Designing a nanobody against a YafQ family toxin

A phenylalanine projects from a loop of this target, close to two strand histidines and a helix bearing a glutamate and a tyrosine. The target is a type II toxin-antitoxin system YafQ family toxin from Weissella, and the binder is a 118-residue nanobody. All structures are computer models, and every binding outcome is a prediction drawn from them, not a measurement.

Target: MYEIKFSKRFLKDIDNLQFDFNLSQQEIRMAKNEIFDAVDMLAENGTLPAEYFDHELKERPWVGFNEFHVFSDLLVVYFRIDAKQRIRMVRIRNHSNLRQGEE

Starting nanobody: EVQLVESGGGLVQPGGSLRLSCAASGYTFSDLIMGWYRQAPGKGREFVAAIDIVGRPAYADSVKGRFTISRDNSKNTVYLQMNSLRAEDTAVYYCAAWRTINLANYYWGQGTQVTVSS

Folding the sequences together gives this model.
């Protein structure tokens, strides 16, 4: 069981989904539901099913962080400290904002 | 609306290879995650492989190292190269496409039979 921490920026990204991803109100509810379902799986298992494409980021500024998909172009960035069984949710981005770890 | 048509299934001996293709028709192919699920007789449908909109693949543990997924957005086609086939790979293989991970919103093909038998 992992302890989940939410950064302030992650919570701000949640509040800004409509503007950052041009989503309808229904899509915002779906995205939030899918994000927190994935967070629950991370808390319980420390891993995600393969369908989420969970992987390590290799480019600055995100070296050592992980990301996974919830929508085809909606990505969640997190950081894991396995020695403490802790995961910190960091950002929500699309592919253009994540390309090569830069913007 | 997205329509998916699979091809390339058939009968093959253990250790053999097959390449499945899935042709998609629809306006937004490049915006969709594409993938493959399979269903053996008497079992539930299980994830095999998927490829995201930037070409990153994901695989079920049971097929890693043996199967390779790829996509060609210019042809609206996703491929599954299946090598080192085993009897347990016998199933109907379904092409799938999705924008969100919720299975209720996936687009599905009709399926193609793969049989691995001596």
């Amino acid at each position: 069981m992992y302890e989940i921490k939410f950064s302030k920026r992650f919570l701000k990204d949640i509040d800004n989904l409509q503007f950052d991803f041009n989503l309808s109100q229904q899509e915002i509810r779906m995205a939030k539901n899918e994000i927190f379902d994935a967070v629950d799986m991370l808390a319980e298992n420390g891993t995600l099913p393969a369908e989420y494409f969970d992987h390590e980021l290799k480019e600055r500024p995100w070296v050592g962080f992980n990301e996974f998909h919830v929508f085809s172009d909606l990505l969640v960035v997190y950081f894991r400290i396995d020695a403490k069984q802790r995961i910190r949710m960091v950002r929500i981005r699309n592919h253009s904002n994540l390309r090569q770890g830069e913007e | 609306e997205v329509q998916l048509v699979e091809s390339g299934g058939g009968l093959v001996q253990p250790g053999g290879s097959l390449r499945l293709s899935c042709a998609a028709s629809g306006y937004t192919f490049s915006d969709l995650i594409m993938g493959w699920y399979r269903q053996a007789p008497g079992k539930g449908r299980e994830f095999v492989a998927a490829i995201d909109i930037v070409g990153r693949p994901a695989y079920a543990d049971s097929v890693k190292g043996r199967f390779t997924i790829s996509r060609d957005n210019s042809k609206n086609t996703v491929y599954l190269q299946m090598n080192s086939l085993r009897a347990e790979d016998t199933a109907v293989y379904y092409c799938a496409a999705w924008r969100t991970i919720n299975l209720a919103n996936y687009y599905w093909g009709q399926g193609t039979q793969v049989t691995v038998s001596s």

Numbering is sequential along each chain, not by an antibody scheme. Target residues are labeled as such, and all others belong to the binder. Initially, CDR1 and CDR2 gather around the phenylalanine, target F53, while CDR3 makes backbone hydrogen bonds with target V70 and S72. Each trial edits the working design, the best so far.

1. Y106R, in CDR3, is predicted to be neutral and is not kept. The tyrosine has no stable target contact. Arginine offers a charge complementary to target E51 but only grazes it, and a new hydrogen bond from framework Y37 to that glutamate brings no evident gain.

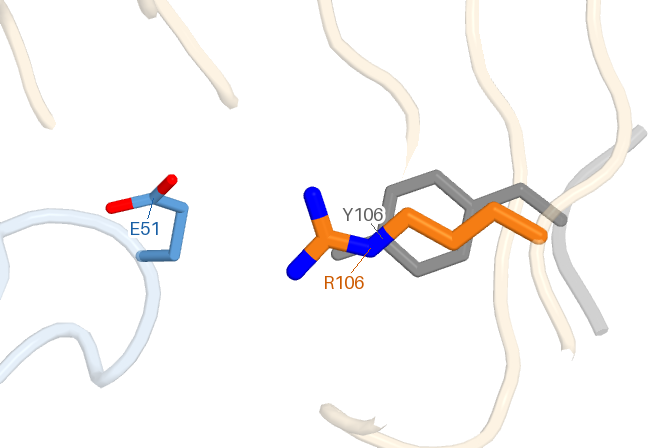
Y106R beside target E51, with the old side chain gray, the new one orange and target residues blue. In every panel, a dashed line is a polar contact in that particular model; the discussion ignores those that don't recur across predictions.

2. N105Y, in CDR3, is expected to enhance affinity and enters the working design. Asparagine only brushes target M30, whereas tyrosine rests against it. The broad ring probably covers this nonpolar helix side chain better than a small amide can.

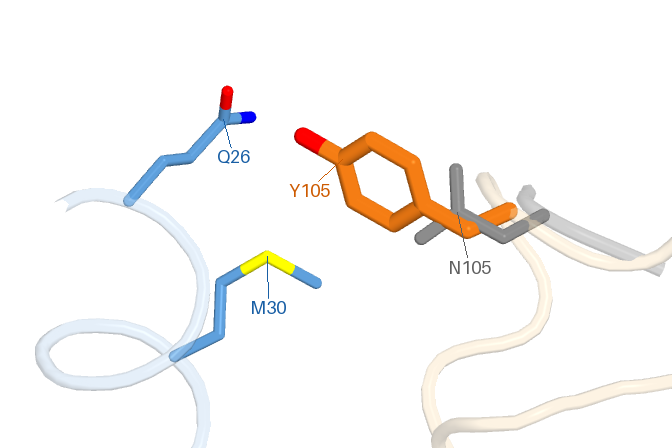
N105Y with target Q26 and M30.

3. V54T/I101V/L103P/Y106R scores above the working design, and all four edits are carried forward. In CDR2, threonine retains valine's contact with target H95. In CDR3, the shorter V101 leaves target E51 but still meets target E34, Y52 and V70, while position 103 stays clear of the target. R106 grazes target E51, which gains a hydrogen bond from Y37 and contact with W98. No single edit can be credited.

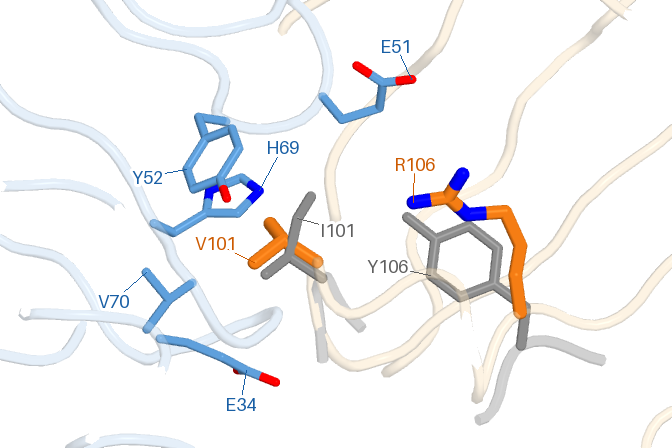
I101V and Y106R with target E34, E51, Y52, H69 and V70.

4. I51Q/D52T/P57N/Y105F is strongly disfavored by the calculation and is discarded. Beforehand, CDR2 residue D52 lies against target F53 and H69, I51 and P57 skim target F53, and Y105 covers target M30. The variant cannot be placed reliably, so its contacts are unknown. Three substitutions close together may distort CDR2.

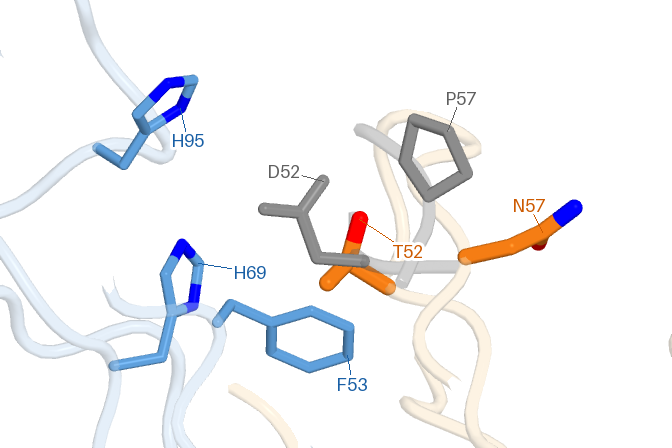
D52T and P57N with target F53, H69 and H95.

5. For I51L/A58P/R99H, predicted affinity is much lower, and the edits are dropped. The two CDR2 positions keep their contacts with target F53. In CDR3, H99 meets target F71 and preserves the backbone bond to target S72, but arginine's salt bridge to target E27 disappears. N102 also replaces T100 as hydrogen-bond partner to target E34. The lost charge pair is one plausible cost, and proline strain in CDR2 another.

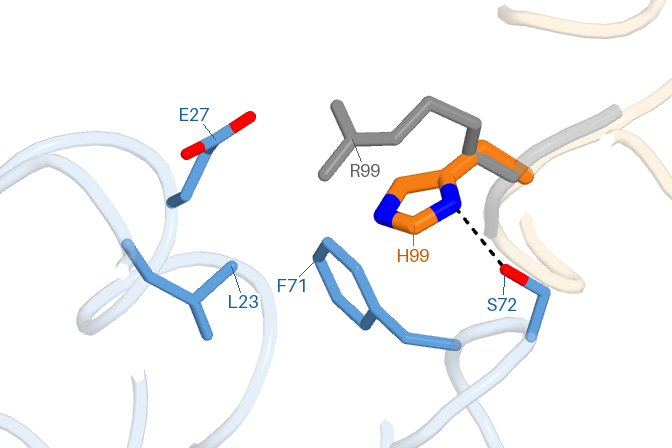
R99H with target L23, E27, F71 and S72.

6. R56Y, in CDR2, leaves predicted affinity about the same and is not adopted. Arginine both contacts and hydrogen-bonds to target H55, while tyrosine keeps only the contact. Either that bond is worth little or the ring compensates for it.

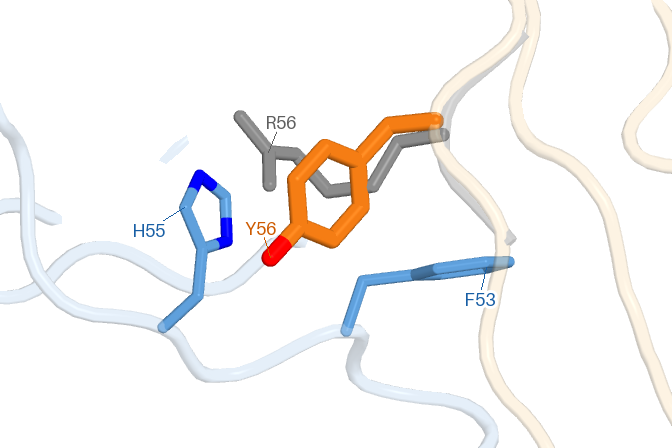
R56Y with target F53 and H55.

7. I33Q, in CDR1, scores level with the working design, which stays unchanged. Glutamine, like isoleucine, lies against target F53 and S72, but exchanges a nonpolar contact with target H69 for a hydrogen bond. W98 also reaches target F53. This partly polar pocket appears to accept either chemistry.

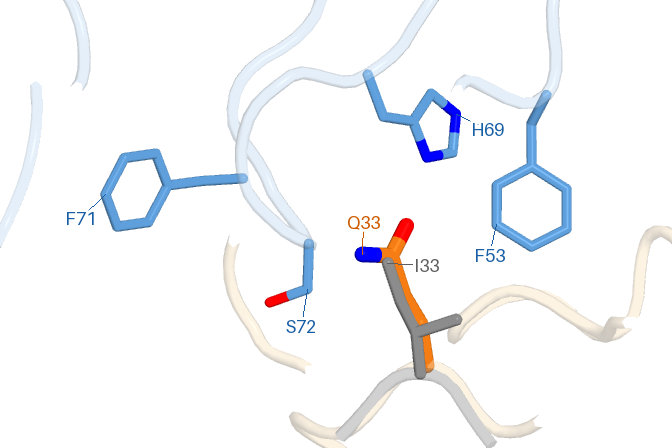
I33Q with target F53, H69, F71 and S72.

8. I33T/I51L/R56T/Y105W is expected to reduce affinity sharply and is set aside. T33 keeps target F53 and hydrogen-bonds to target S72, but no longer reaches target H69. T56 loses target H55 altogether. L51 still skims target F53, and W105 still covers target M30. Shortening two interface side chains may cost more than new CDR3 backbone bonds to target S72 repay, although the other edits could also contribute.

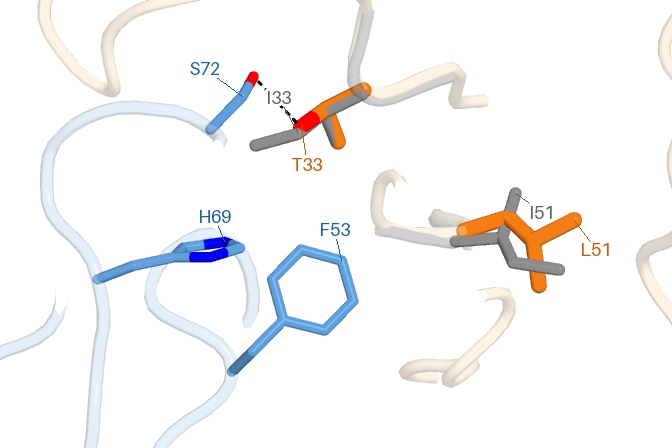
I33T and I51L with target F53, H69 and S72.

9. W98G, in CDR3, is predicted to be deleterious, so tryptophan stays. Glycine gives up the ring's contact with target E51, and the hydrogen bonds from Y37 to target E51 and from T100 to target E34 vanish too. V101 shifts from target E34 to target H69, while N102 takes up the glutamate. These changes suggest that tryptophan braces the loop as well as touching the target.

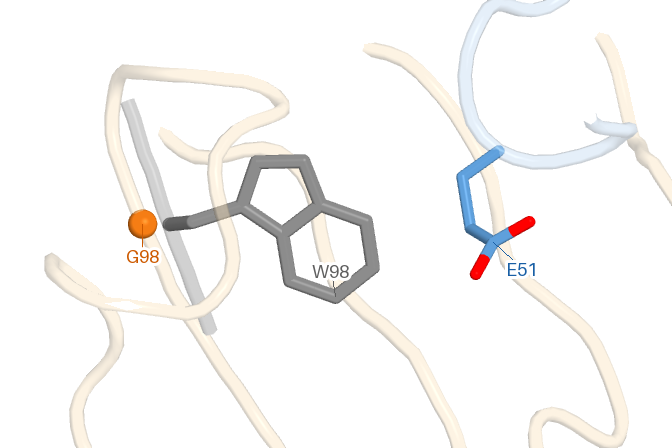
W98G with target E51.

10. A50P/P57A/Y105R scores far below the working design and is rejected. The edits replace two CDR2 residues bordering target F53 and the ring covering target M30. No trustworthy complex emerges to explain the result. Moving proline from one position to another may disturb the CDR2 backbone.

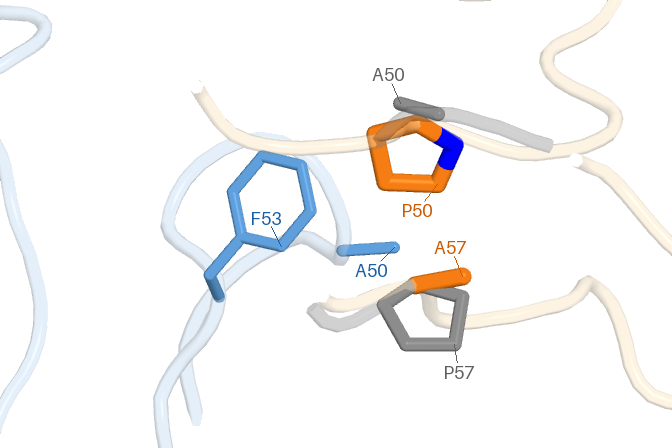
A50P and P57A with target A50 and F53, the variant laid onto the earlier design's pose.

11. I33Q/R56Y/N102S is favored by the calculation and becomes the working design. Q33 keeps target F53 and S72 but lets go of target H69, and Y56 rests on target H55 without arginine's hydrogen bond. In CDR3, S102 only brushes target E34, as asparagine does. W98 gains target F53, while framework F47 leaves target E51. The first two edits are each neutral alone, so the gain may reflect serine or the combination; the contacts do not decide.

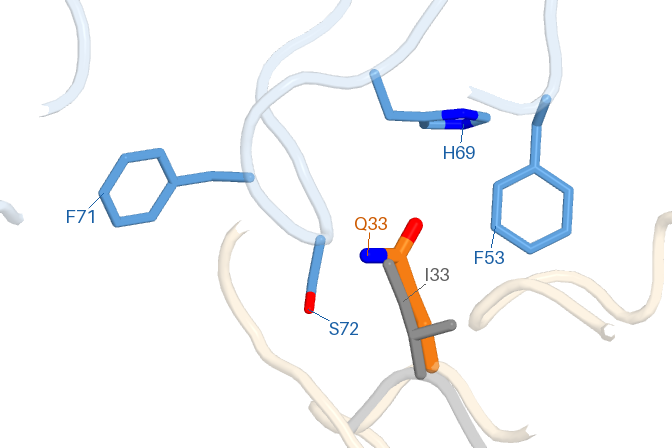
I33Q with target F53, H69, F71 and S72.

12. With Q33V/W98H/S102N, predicted affinity is lower, and none of the edits is retained. V33 and N102 make much the same contacts as their predecessors. The smaller H98, however, loses both target E51 and F53, and R106 loses the salt bridge it makes with target E51 in the working design. Together with trial 9, this suggests a need for tryptophan's bulk.

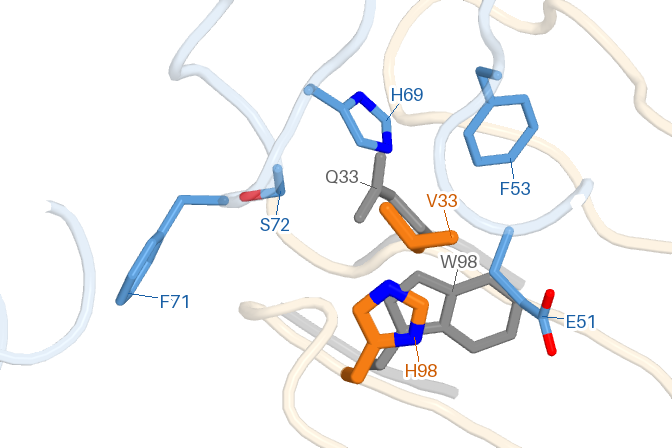
Q33V and W98H with target E51, F53, H69, F71 and S72.

13. I51L/Y56H/Y105K is predicted to be strongly deleterious and goes no further. L51 still skims target F53 and K105 still lies along target M30, but H56 has only glancing contact with target F53 and H55. V101 also loses its backbone hydrogen bond to target V70. Both CDR2 and CDR3 seem less well seated, though the cause is not isolated.

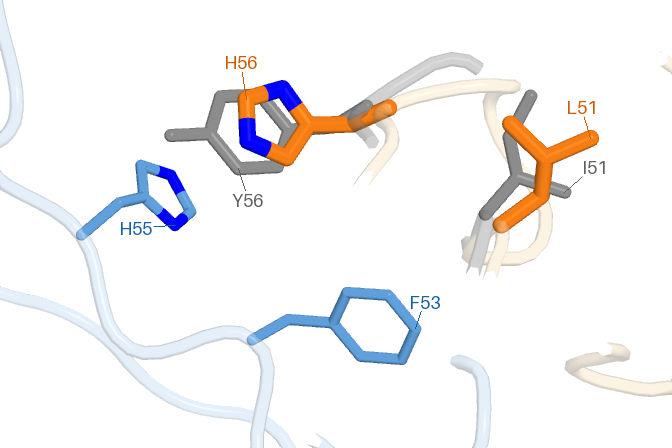
Y56H and I51L with target F53 and H55.

14. The calculation heavily disfavors I51M/V101S/Y105H, leaving the working design in place. Here the outgoing V101 nestles among target E34, E51, Y52 and V70, and a small polar serine would probably fill that space poorly. The variant has no dependable placement, however, and the edits beside target F53 and M30 may matter as much.

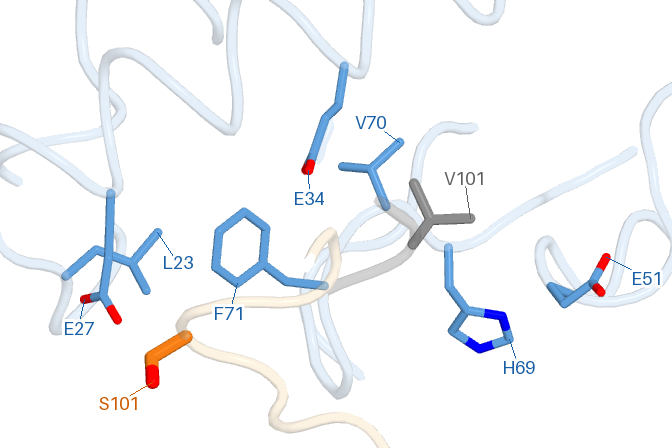
V101S with target L23, E27, E34, E51, H69, V70 and F71, the variant laid onto the earlier design's pose.

15. T54V, a reversion in CDR2, makes no appreciable difference to predicted affinity, and threonine remains. The two side chains have similar branched shapes and both lean on target H95, so the hydroxyl appears dispensable.

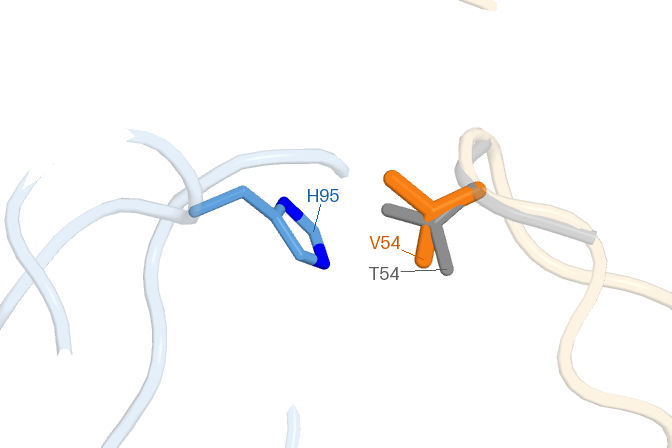
T54V with target H95.

16. D31N/I53V/Y56F/V101I scores far below the working design and is not carried forward. In CDR1, N31 preserves the backbone bond to target S72. F56 contacts target F53 and H55, and I101 keeps its backbone bond to target V70. In CDR2, the shorter V53 retains target S72 but loses target D73 and H95, while R106 loses its salt bridge to target E51. These losses plausibly outweigh the contacts gained elsewhere.

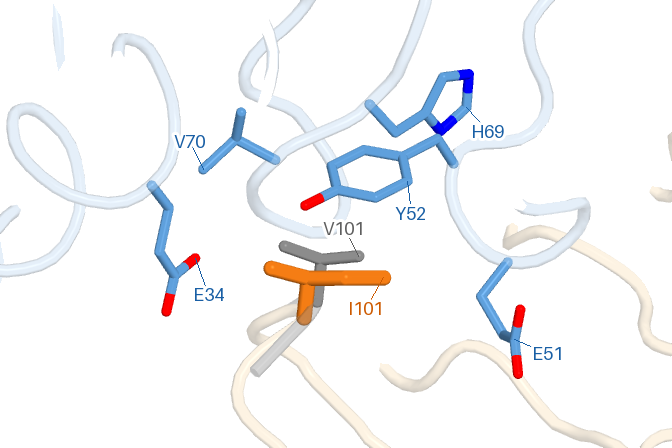
V101I with target E34, E51, Y52, H69 and V70.

The best design overall comes from trial 11 and carries I33Q/V54T/R56Y/I101V/N102S/L103P/N105Y/Y106R. Its predicted affinity is much higher than that of the starting nanobody, and its interface is modeled with confidence.

Final nanobody: EVQLVESGGGLVQPGGSLRLSCAASGYTFSDLQMGWYRQAPGKGREFVAAIDITGYPAYADSVKGRFTISRDNSKNTVYLQMNSLRAEDTAVYYCAAWRTVSPAYRYWGQGTQVTVSS

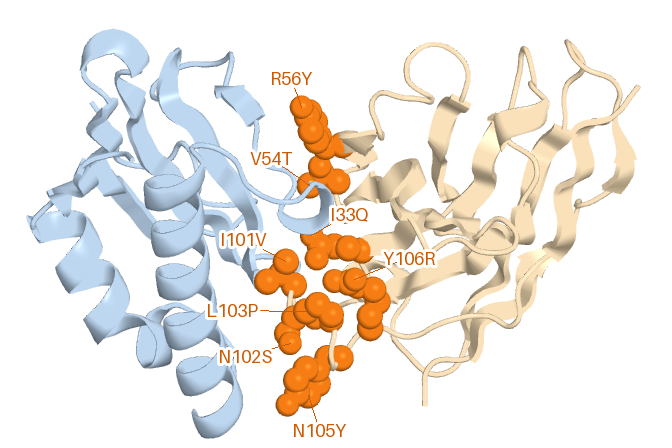
The whole final complex, with the target pale blue, the binder pale orange and side chains that differ from the start as orange spheres.

The predictions favor a binder that surrounds target F53, here with Q33, A50, D52, A58 and W98, and holds target V70 and S72 through backbone hydrogen bonds from D31, R99 and V101. Single edits give the clearest support to tryptophan at 98 and to tyrosine at 105, over target M30. The best model also meets the target's glutamates with charged or polar partners: R99 for target E27, T100 for target E34, and Y37 and R106 for target E51. It places compact, nonpolar valine at 101 and uses isoleucine at 53 to reach target D73 and H95. There is latitude for isoleucine or glutamine at 33, valine or threonine at 54, and arginine or tyrosine at 56.

The calculations argue against shrinking W98. They also disfavor every variant that replaces I51 or Y105 or adds a proline to CDR2, although those edits always come with others and their individual costs remain uncertain.